The target is an IrrE N-terminal-like domain-containing protein from Gammaproteobacteria. Its binding site combines a helical stretch near the N-terminus, the loop that follows it, and residues from farther along the chain, offering aromatic and small hydrophobic side chains among acidic ones. The binder is a helical miniprotein of 91 residues. All structures and binding effects described here come from computation, and none has been measured at the bench.

Target sequence: MELCAVLLSWVFTLSDYHRVDNECPEMRMVSHSWLEEQACNGRSCKVLGWYPGDGDVVYLDDRMDLENNIFHTSVALHEIVHWLQGRQGAVLENCEQSIAAEREAYNIQSQFLVEYGTYYPVGSVVPMLRCEEPDEQQEG

Starting binder sequence: MDLENLQKFKKGIEGLSESEFDFLLGMLEKHLQQLKDKLERLNKEEDTEDIREQREKIEGLIESTEARIEVTKEVKEEEMRRRRRRRRRRR

Here is the predicted structure of the unmutated complex.
């Protein structure tokens, strides 16, 4: 509960998003295999978080330690950005808009990690994404 | 310290509950201690240009984290005082 509100405050600090209400998504911990089924069409993948594009639930790998591992905390922050994108009317009608949404989430996540004195190469796959073959959506 | 960055942080934390302010303070204070511990380890290293640059970065983060802790305490006190005043003045 408190963690989500605190992460939202960081998103507001690091972006142009602003508080509209006091709501926060549910951060639901799920198995890795569940994430692979939902976000990777059942294929093996390294997904750690997922937001399905609507609703008020973000899904996070239950092997993560959100309070003691800042990289894992940043994964939760990344999915919360997607939730905000959906709530504030982000239009994801084509591949380019989807890539832009991922780039935004990775940029905010990266800024969060810099504030914690840590470097993780989050979003390194984004420059490789191509819109001619939408075989896989980048989830985080 | 970048004053604009700190003001944006201040706006971002307005509206937190008392328990949420306390949770944020706990995170910031834990982070501050981690930064101080890292600086202490760097101070034991040989004084190379790389180590000097890392120390300066960590020192900057310590300063900004200390500022965020102080702002968080100020905003918490102001919000809790304002909420107490509203309760006393209601019907």
């Amino acid at each position: 509960m408190e963690l989500c509100a605190v992460l939202l405050s960081w998103v507001f600090t690091l972006s142009d998003y602003h508080r509209v209400d006091n709501e926060c998504p549910e951060m639901r911990m799920v198995s890795h295999s569940w994430l692979e089924e939902q976000a990777c069409n059942g294929r093996s993948c390294k997904v750690l978080g997922w937001y399905p594009g609507d609703g008020d639930v973000v899904y996070l790998d239950d092997r993560m330690d959100l309070e003691n591992n800042i990289f894992h905390t940043s994964v939760a922050l990344h999915e919360i950005v997607h939730w905000l994108q959906g709530r504030q009317g982000a239009v994801l009608e084509n591949c380019e808009q989807s890539i832009a949404a991922e780039r935004e989430a990775y940029n905010i996540q990266s800024q969060f990690l810099v504030e914690y004195g840590t470097y993780y190469p989050v979003g390194s796959v984004v420059p490789m994404l191509r819109c001619e073959e939408p075989d896989e959506q980048q989830e985080g | 310290m970048d004053l604009e960055n700190l003001q944006k942080f201040k706006k971002g934390i307005e509206g937190l509950s008392e328990s949420e302010f306390d949770f944020l303070l706990g995170m910031l204070e834990k982070h501050l201690q981690q930064l101080k511990d890292k600086l202490e380890r760097l101070n034991k290293e040989e004084d190379t240009e790389d180590i000097r640059e890392q120390r300066e970065k960590i020192e900057g983060l310590i300063e900004s984290t200390e500022a965020r802790i102080e702002v968080t305490k100020e905003v918490k006190e102001e919000e809790m005082r304002r909420r107490r005043r509203r309760r006393r003045r209601r019907r």

In the starting model, the binder's first helix lies against target Ser9, Trp10 and Thr13 and reaches the loop bearing Ser15, Asp16 and Arg19. Its second helix runs from target Glu2, Leu3, Ala5 and Val6 toward Asn68 and Tyr116, and its third meets Trp10 and Glu115. Every mutation below is in the binder. Each mutant is built on and compared with the reference, the most favorable design up to that point, which is initially the starting binder.

Lys30Ile, in the second helix, makes predicted binding much weaker. The lysine donates a hydrogen bond to target Asn68, whereas isoleucine keeps no lasting contact with the target. A short, branched hydrocarbon has neither the reach nor the amino group for that bond, which probably contributes to the loss.

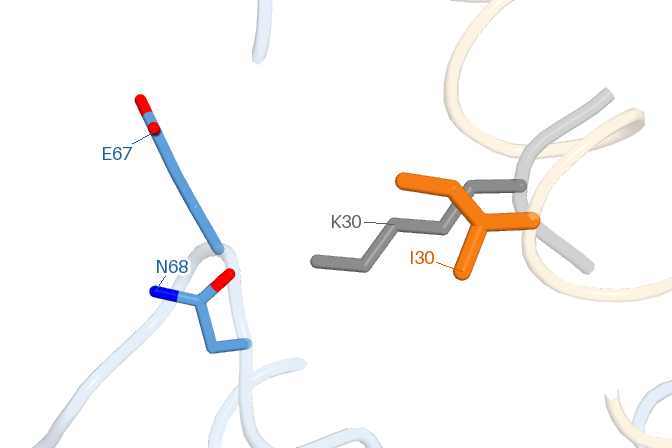
Lys30Ile beside target Glu67 and Asn68, with the old side chain in gray, the new one in orange and target residues in blue. Dashes in these pictures mark polar contacts in a single prediction; some don't hold up in repeat predictions, and the text doesn't count them.

With Lys30Glu, predicted binding is weaker. The bond to Asn68 again disappears, and the binder settles in a different pose, where the glutamate only grazes target Asn107. Polarity alone evidently does not replace lysine, whose positive charge may also suit the neighborhood of target Glu67.

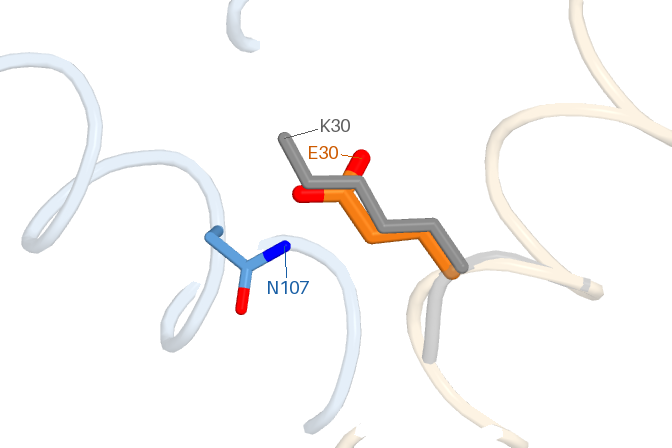
Lys30Glu and target Asn107, with the old binder laid onto the new pose.

Asn5Glu, in the first helix, strengthens predicted binding. Neither side chain holds a contact with the target, so the contacts do not explain the gain. Glutamate generally favors helices more than asparagine does, and the effect may lie within the binder. This mutant becomes the reference.

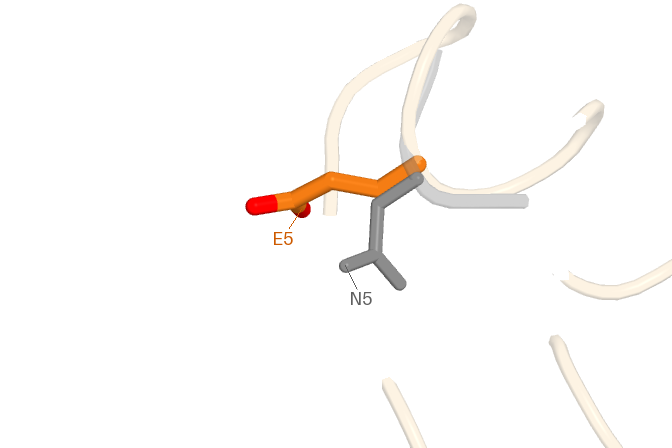
Asn5Glu, with no target residue near enough to be drawn.

Predicted binding is stronger with Ser64Arg, in the third helix. Serine does not engage the target, but the long arginine forms a salt bridge with target Glu115, already the partner of binder Arg68. A further positive group beside this carboxylate is the likely source of the gain, and the mutation is carried forward.

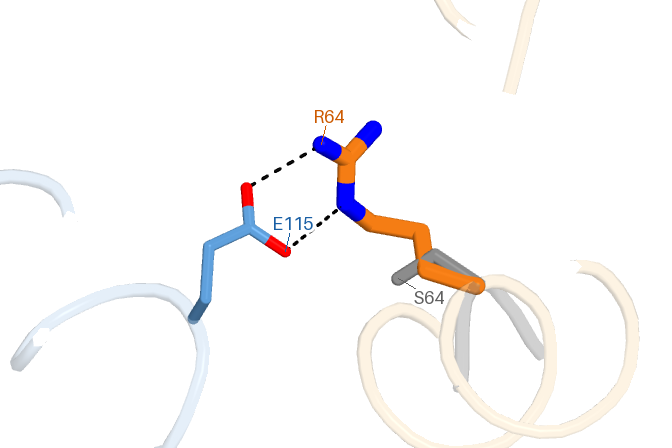
Ser64Arg and target Glu115.

Met27Leu, in the second helix, gives much weaker predicted binding. Methionine lightly brushes target Leu3, Val6 and Tyr116, while leucine retains only a faint touch on Val6. Such marginal contacts hardly account for so large an effect, although leucine's branched shape may fit poorly where an unbranched chain is accommodated.

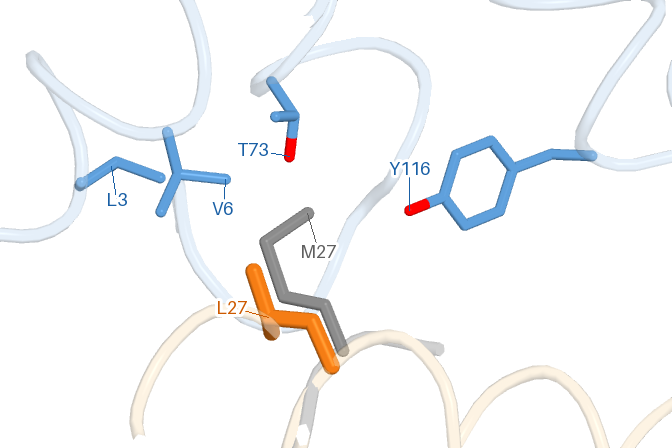
Met27Leu among target Leu3, Val6, Thr73 and Tyr116.

For Glu20Ile, near the start of the second helix, predicted binding falls sharply. Isoleucine rests against target Glu2 and Ala5 just as glutamate does, but other contacts give way. Binder Phe9 leaves target Trp10, Leu16 leaves Ala5, and Ser19 loses its hydrogen bond to Glu2. The hydrophobic replacement appears to disturb how its neighbors sit.

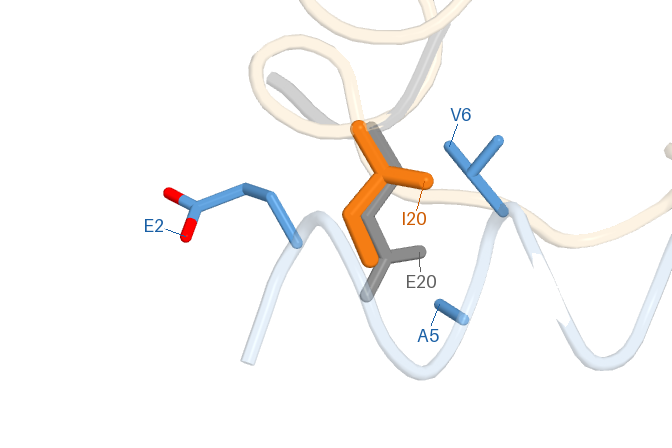
Glu20Ile with target Glu2, Ala5 and Val6.

Leu24Trp, one helical turn along, leaves predicted binding far weaker. Leucine lies against target Val6, and the larger indole extends to Ser9 and Trp10 as well, while binder Phe9 loses its contact with Trp10. The ring may crowd a space already adequately filled, so touching more of the target need not mean a better fit.

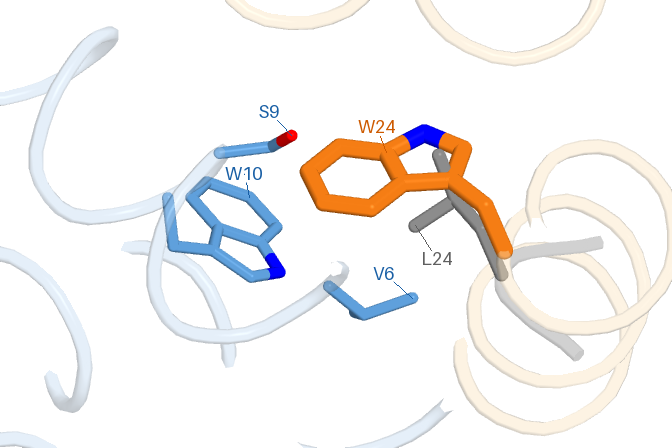
Leu24Trp against target Val6, Ser9 and Trp10.

Predicted binding is much weaker for Lys8Asp/Gly12Gln/Leu16Ile/His31Met, and the pose changes. In the reference, Lys8 lies along target Thr13, bonds to the Ser15 backbone and pairs with Asp16, while Leu16 covers Ala5. Neither replacement engages the target. Position 12 trades its backbone hydrogen bonds with Ser9 and Arg19 for contacts with target Gly117, Thr118 and Tyr119, and position 31 moves from Glu115 and Tyr116 to Gln111. Charge reversal beside Asp16 is a plausible cause, but the mutations cannot be separated.

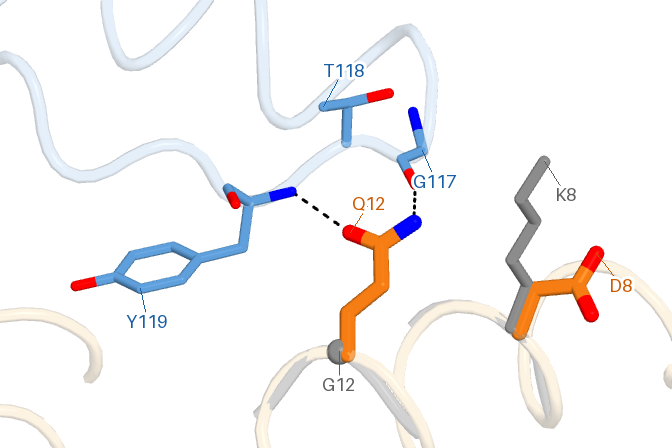
Gly12Gln and Lys8Asp with target Gly117, Thr118 and Tyr119, the old binder laid onto the new pose.

Phe9Leu, in the first helix, greatly weakens predicted binding. The phenyl ring sits against target Trp10 and Thr13, whereas leucine scarcely reaches Thr13. Binder Lys8 also slips off Thr13, and Gly12 loses its backbone bond to Ser9. The broad, flat ring seems to seat this whole stretch of helix.

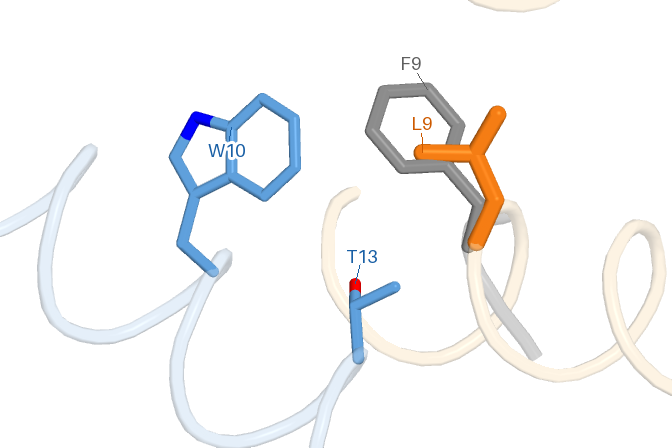
Phe9Leu beside target Trp10 and Thr13.

Met27Asn leaves predicted binding about the same. In place of methionine's glancing contacts, asparagine lies against target Tyr116 and hydrogen-bonds to it, perhaps offsetting the lost hydrophobic surface. Set beside the leucine mutant, this suggests that fit matters more here than hydrophobicity. The reference keeps methionine.

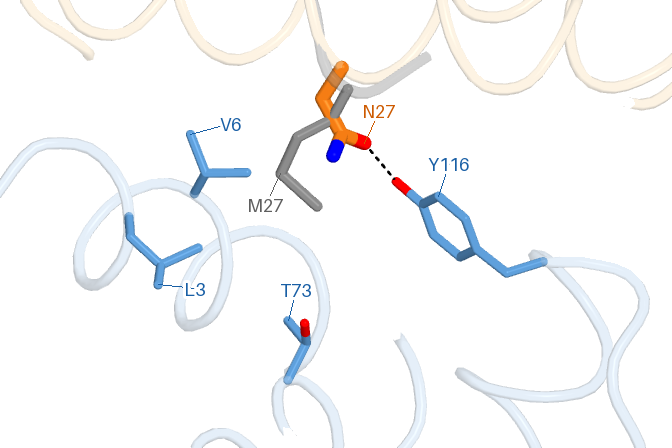
Met27Asn among target Leu3, Val6, Thr73 and Tyr116.

Lys8Tyr/Phe9Leu/Phe23Ile/Lys44Arg is predicted to bind much more weakly, and the binder cannot be placed reliably on the target. The mutant gives up the lysine beside target Asp16, the ring against Trp10 and Thr13, and the Phe23 ring that covers Glu2, Leu3 and Val6. Lys44 is outside the interface. Since Phe9Leu is damaging alone, the result says little about the other mutations.

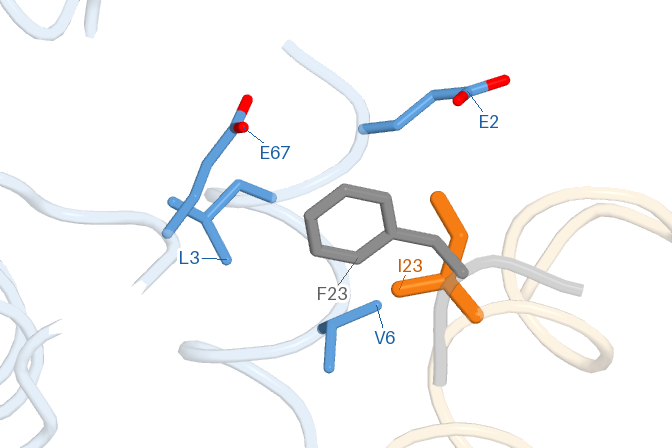
Phe23Ile with target Glu2, Leu3, Val6 and Glu67.

Lys10Arg/Gly12Ala/His31Asn/Gln34Glu yields stronger predicted binding. Ala12 keeps the backbone bonds to target Ser9 and Arg19 and adds a methyl group against Phe12 and Thr13. Asn31, like histidine, bonds to the Glu115 backbone and leans on Tyr116, while positions 10 and 34 remain uninvolved. Elsewhere, binder Lys38 gains a hydrogen bond to the backbone of target Gly117, but Lys8 loses its salt bridge with Asp16 and Phe9 its contact with Trp10. Alanine's added packing and helical preference could explain the gain, though no mutation is isolated. The whole set enters the reference.

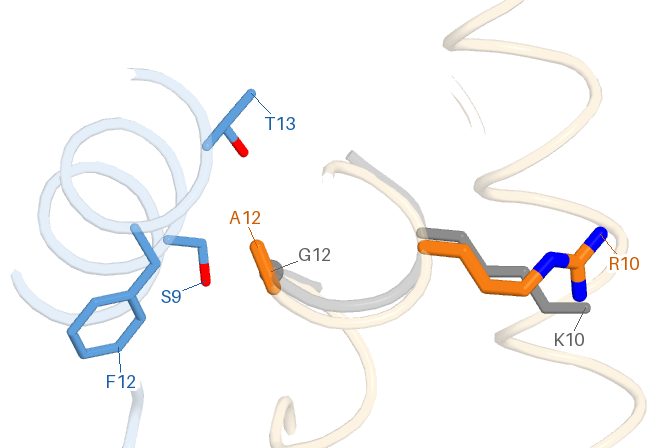
Gly12Ala and Lys10Arg, with target Ser9, Phe12 and Thr13.

With Ala12Ser, predicted binding is essentially unchanged. Serine preserves alanine's contacts and adds hydrogen bonds to the side chain and backbone of target Thr13. These may only repay the cost of taking a hydroxyl out of water. Either small residue is accommodated, and alanine stays.

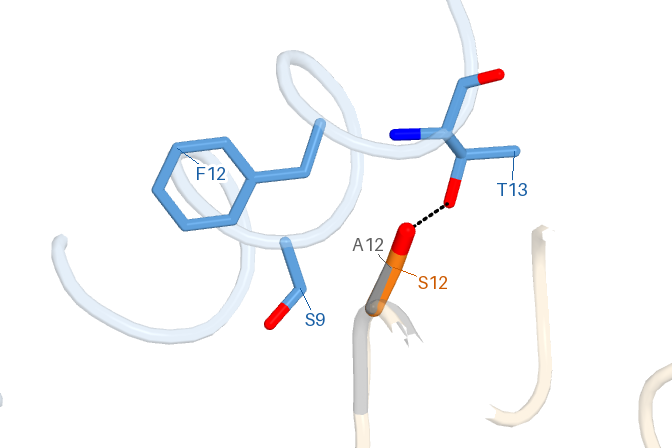
Ala12Ser beside target Ser9, Phe12 and Thr13.

Lys8Tyr/Phe9Met/Leu16Gln/Leu35Ile makes predicted binding far weaker, with no dependable model of the complex. In the reference, Lys8 and Phe9 meet target Thr13, Lys8 also bonds to the Ser15 backbone, Leu16 covers Ala5, and Leu35 skims Gly117. Losing the ring at position 9 is a reasonable suspect, given the leucine mutant there, but any of the changes may contribute.

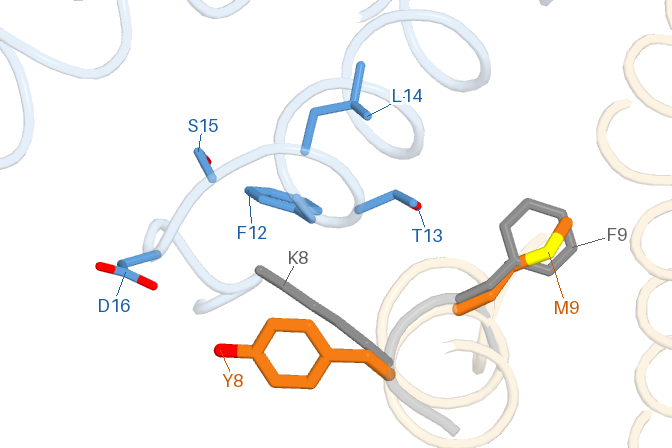
Lys8Tyr and Phe9Met near target Phe12 through Asp16, with the mutant laid onto the earlier design's pose.

Glu20Leu weakens predicted binding. Leucine retains the contacts with target Glu2 and Ala5, yet binder Leu16 comes away from Ala5 and Ser19 lets go of Glu2 altogether. The pattern resembles that of isoleucine, although the penalty is smaller. Glutamate may help organize this end of the helix in a way that neither hydrocarbon can.

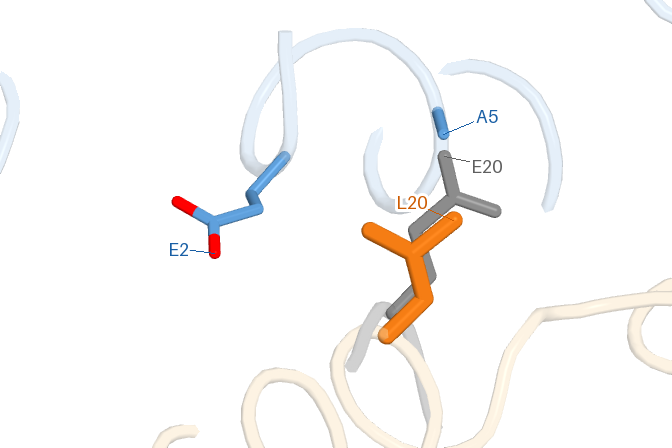
Glu20Leu with target Glu2 and Ala5.

For Lys8Phe/Glu20Tyr/Phe23Tyr/Lys57Ile, predicted binding is much weaker and the binder's placement is uncertain. The mutations remove the amino groups through which Lys8 bonds to the backbone of target Ser15 and Lys57 bonds to Tyr119. They also put a bulky ring beside target Glu2 and Ala5, and add a hydroxyl to the ring over Leu3 and Val6. Their individual costs are unknown.

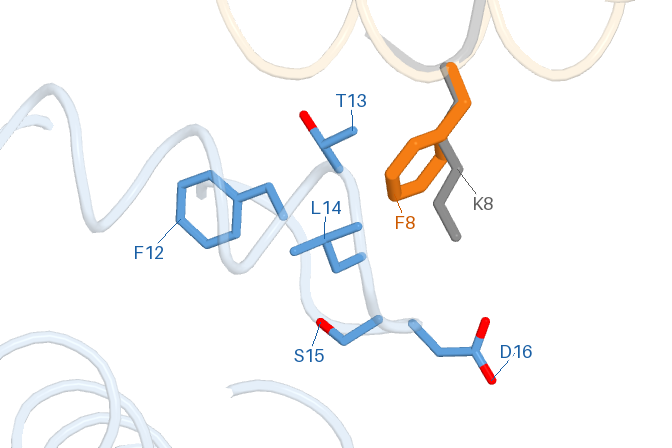
Lys8Phe near target Phe12 through Asp16, with the mutant laid onto the earlier design's pose.

A large drop in predicted binding follows Ala12Asn/Leu16Ala/Met27Ala/Leu28Met, for which no trustworthy pose emerges. A larger side chain replaces the methyl against target Phe12 and Thr13, and the leucine over Ala5 is cut short. Met27 and Leu28 make only light contacts in the reference, the latter with target Trp10. Crowding at position 12 and lost hydrophobic packing are both possible explanations.

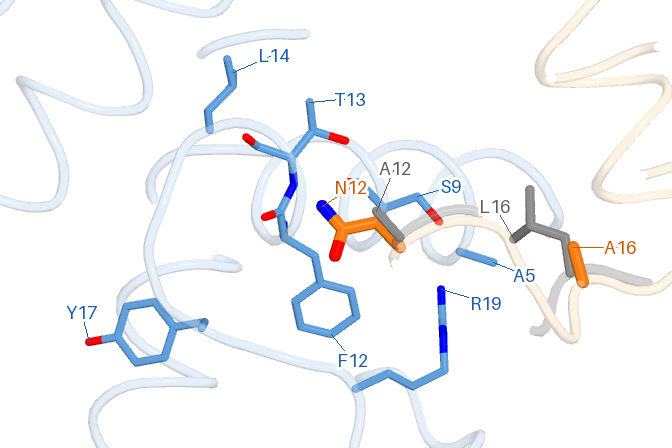
Ala12Asn and Leu16Ala with target Ala5, Ser9, Phe12, Thr13, Leu14, Tyr17 and Arg19, the mutant laid onto the earlier design's pose.

Lys11Arg/Leu35Phe/Glu53Arg/Gly60Tyr makes little difference to predicted binding. Phe35 settles against target Tyr116 and Gly117, where leucine only skims Gly117, and binder Met27 moves into firmer contact with Tyr116. However, Lys38 loses its bond to the Gly117 backbone and Leu61 leaves Glu115. Positions 11, 53 and 60 engage the target neither before nor after. Gains and losses may cancel, and the set is not adopted.

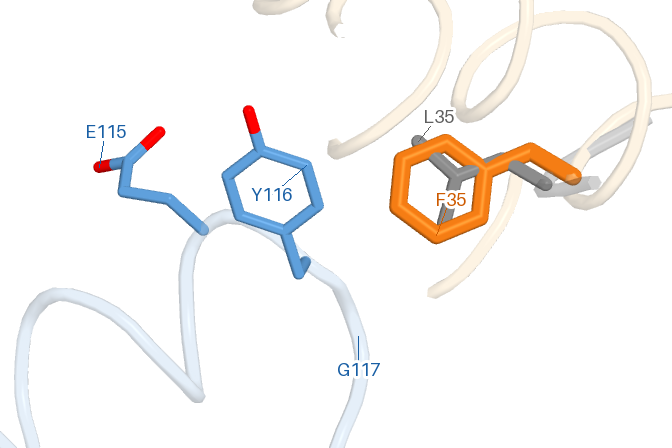
Leu35Phe beside target Glu115, Tyr116 and Gly117.

Predicted binding holds roughly steady with Asn31Leu. Leucine stays against target Tyr116 but cannot make asparagine's hydrogen bond to the Glu115 backbone. That bond appears dispensable, or is compensated by hydrophobic contact with the ring. The reference is unchanged.

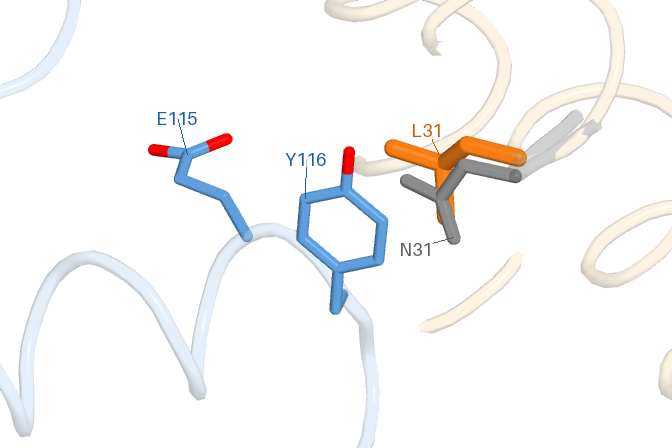
Asn31Leu with target Glu115 and Tyr116.

The best design overall is therefore Asn5Glu/Lys10Arg/Gly12Ala/His31Asn/Gln34Glu/Ser64Arg. Its predicted binding is much stronger than that of the starting binder, and its interface is modelled with confidence.

Final binder sequence: MDLEELQKFRKAIEGLSESEFDFLLGMLEKNLQELKDKLERLNKEEDTEDIREQREKIEGLIERTEARIEVTKEVKEEEMRRRRRRRRRRR

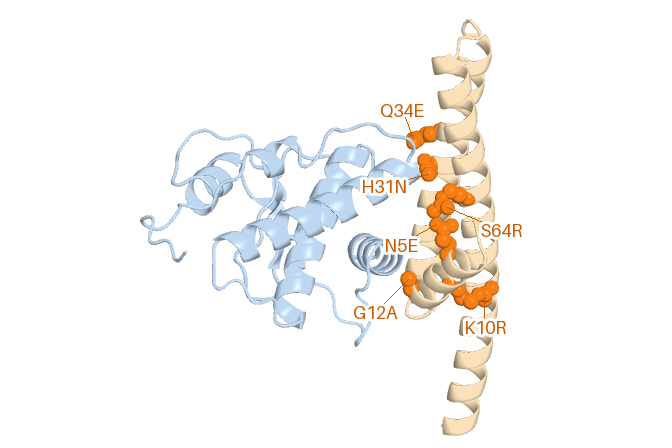
The whole final complex, with the target in pale blue, the binder in pale orange and side chains that differ from the start as orange spheres.

On the target's N-terminal helix, the predictions favor closely fitted side chains: an aromatic Phe9 against target Thr13, a small alanine or serine at position 12 beside Phe12 and Thr13, and a moderately sized Leu24 against Val6. Glu20 is preferred to isoleucine or leucine, apparently because it helps binder Leu16 and Ser19 stay on target Ala5 and Glu2. Lys8, Leu16 and Phe23 also carry this part of the interface and are prudent to keep, though they are changed only in combinations.

Over the rest of the site, the predictions favor long, basic side chains. Lys30 bonds to target Asn68 and the Glu67 backbone, Arg64 joins Arg68 at Glu115, and Lys38 and Lys57 reach the Gly117 backbone and Tyr119. Of these, single mutants support Lys30 and Arg64. There is more freedom beside target Tyr116, where position 31 accepts asparagine or leucine and position 27 methionine or asparagine. Away from the interface, glutamate is favored over asparagine at position 5.

The changes the models argue against are trading the ring at position 9 for leucine, putting a hydrophobic residue at 20, enlarging 24 to tryptophan, placing leucine at 27, and replacing the lysine at 30 with a nonpolar or acidic side chain.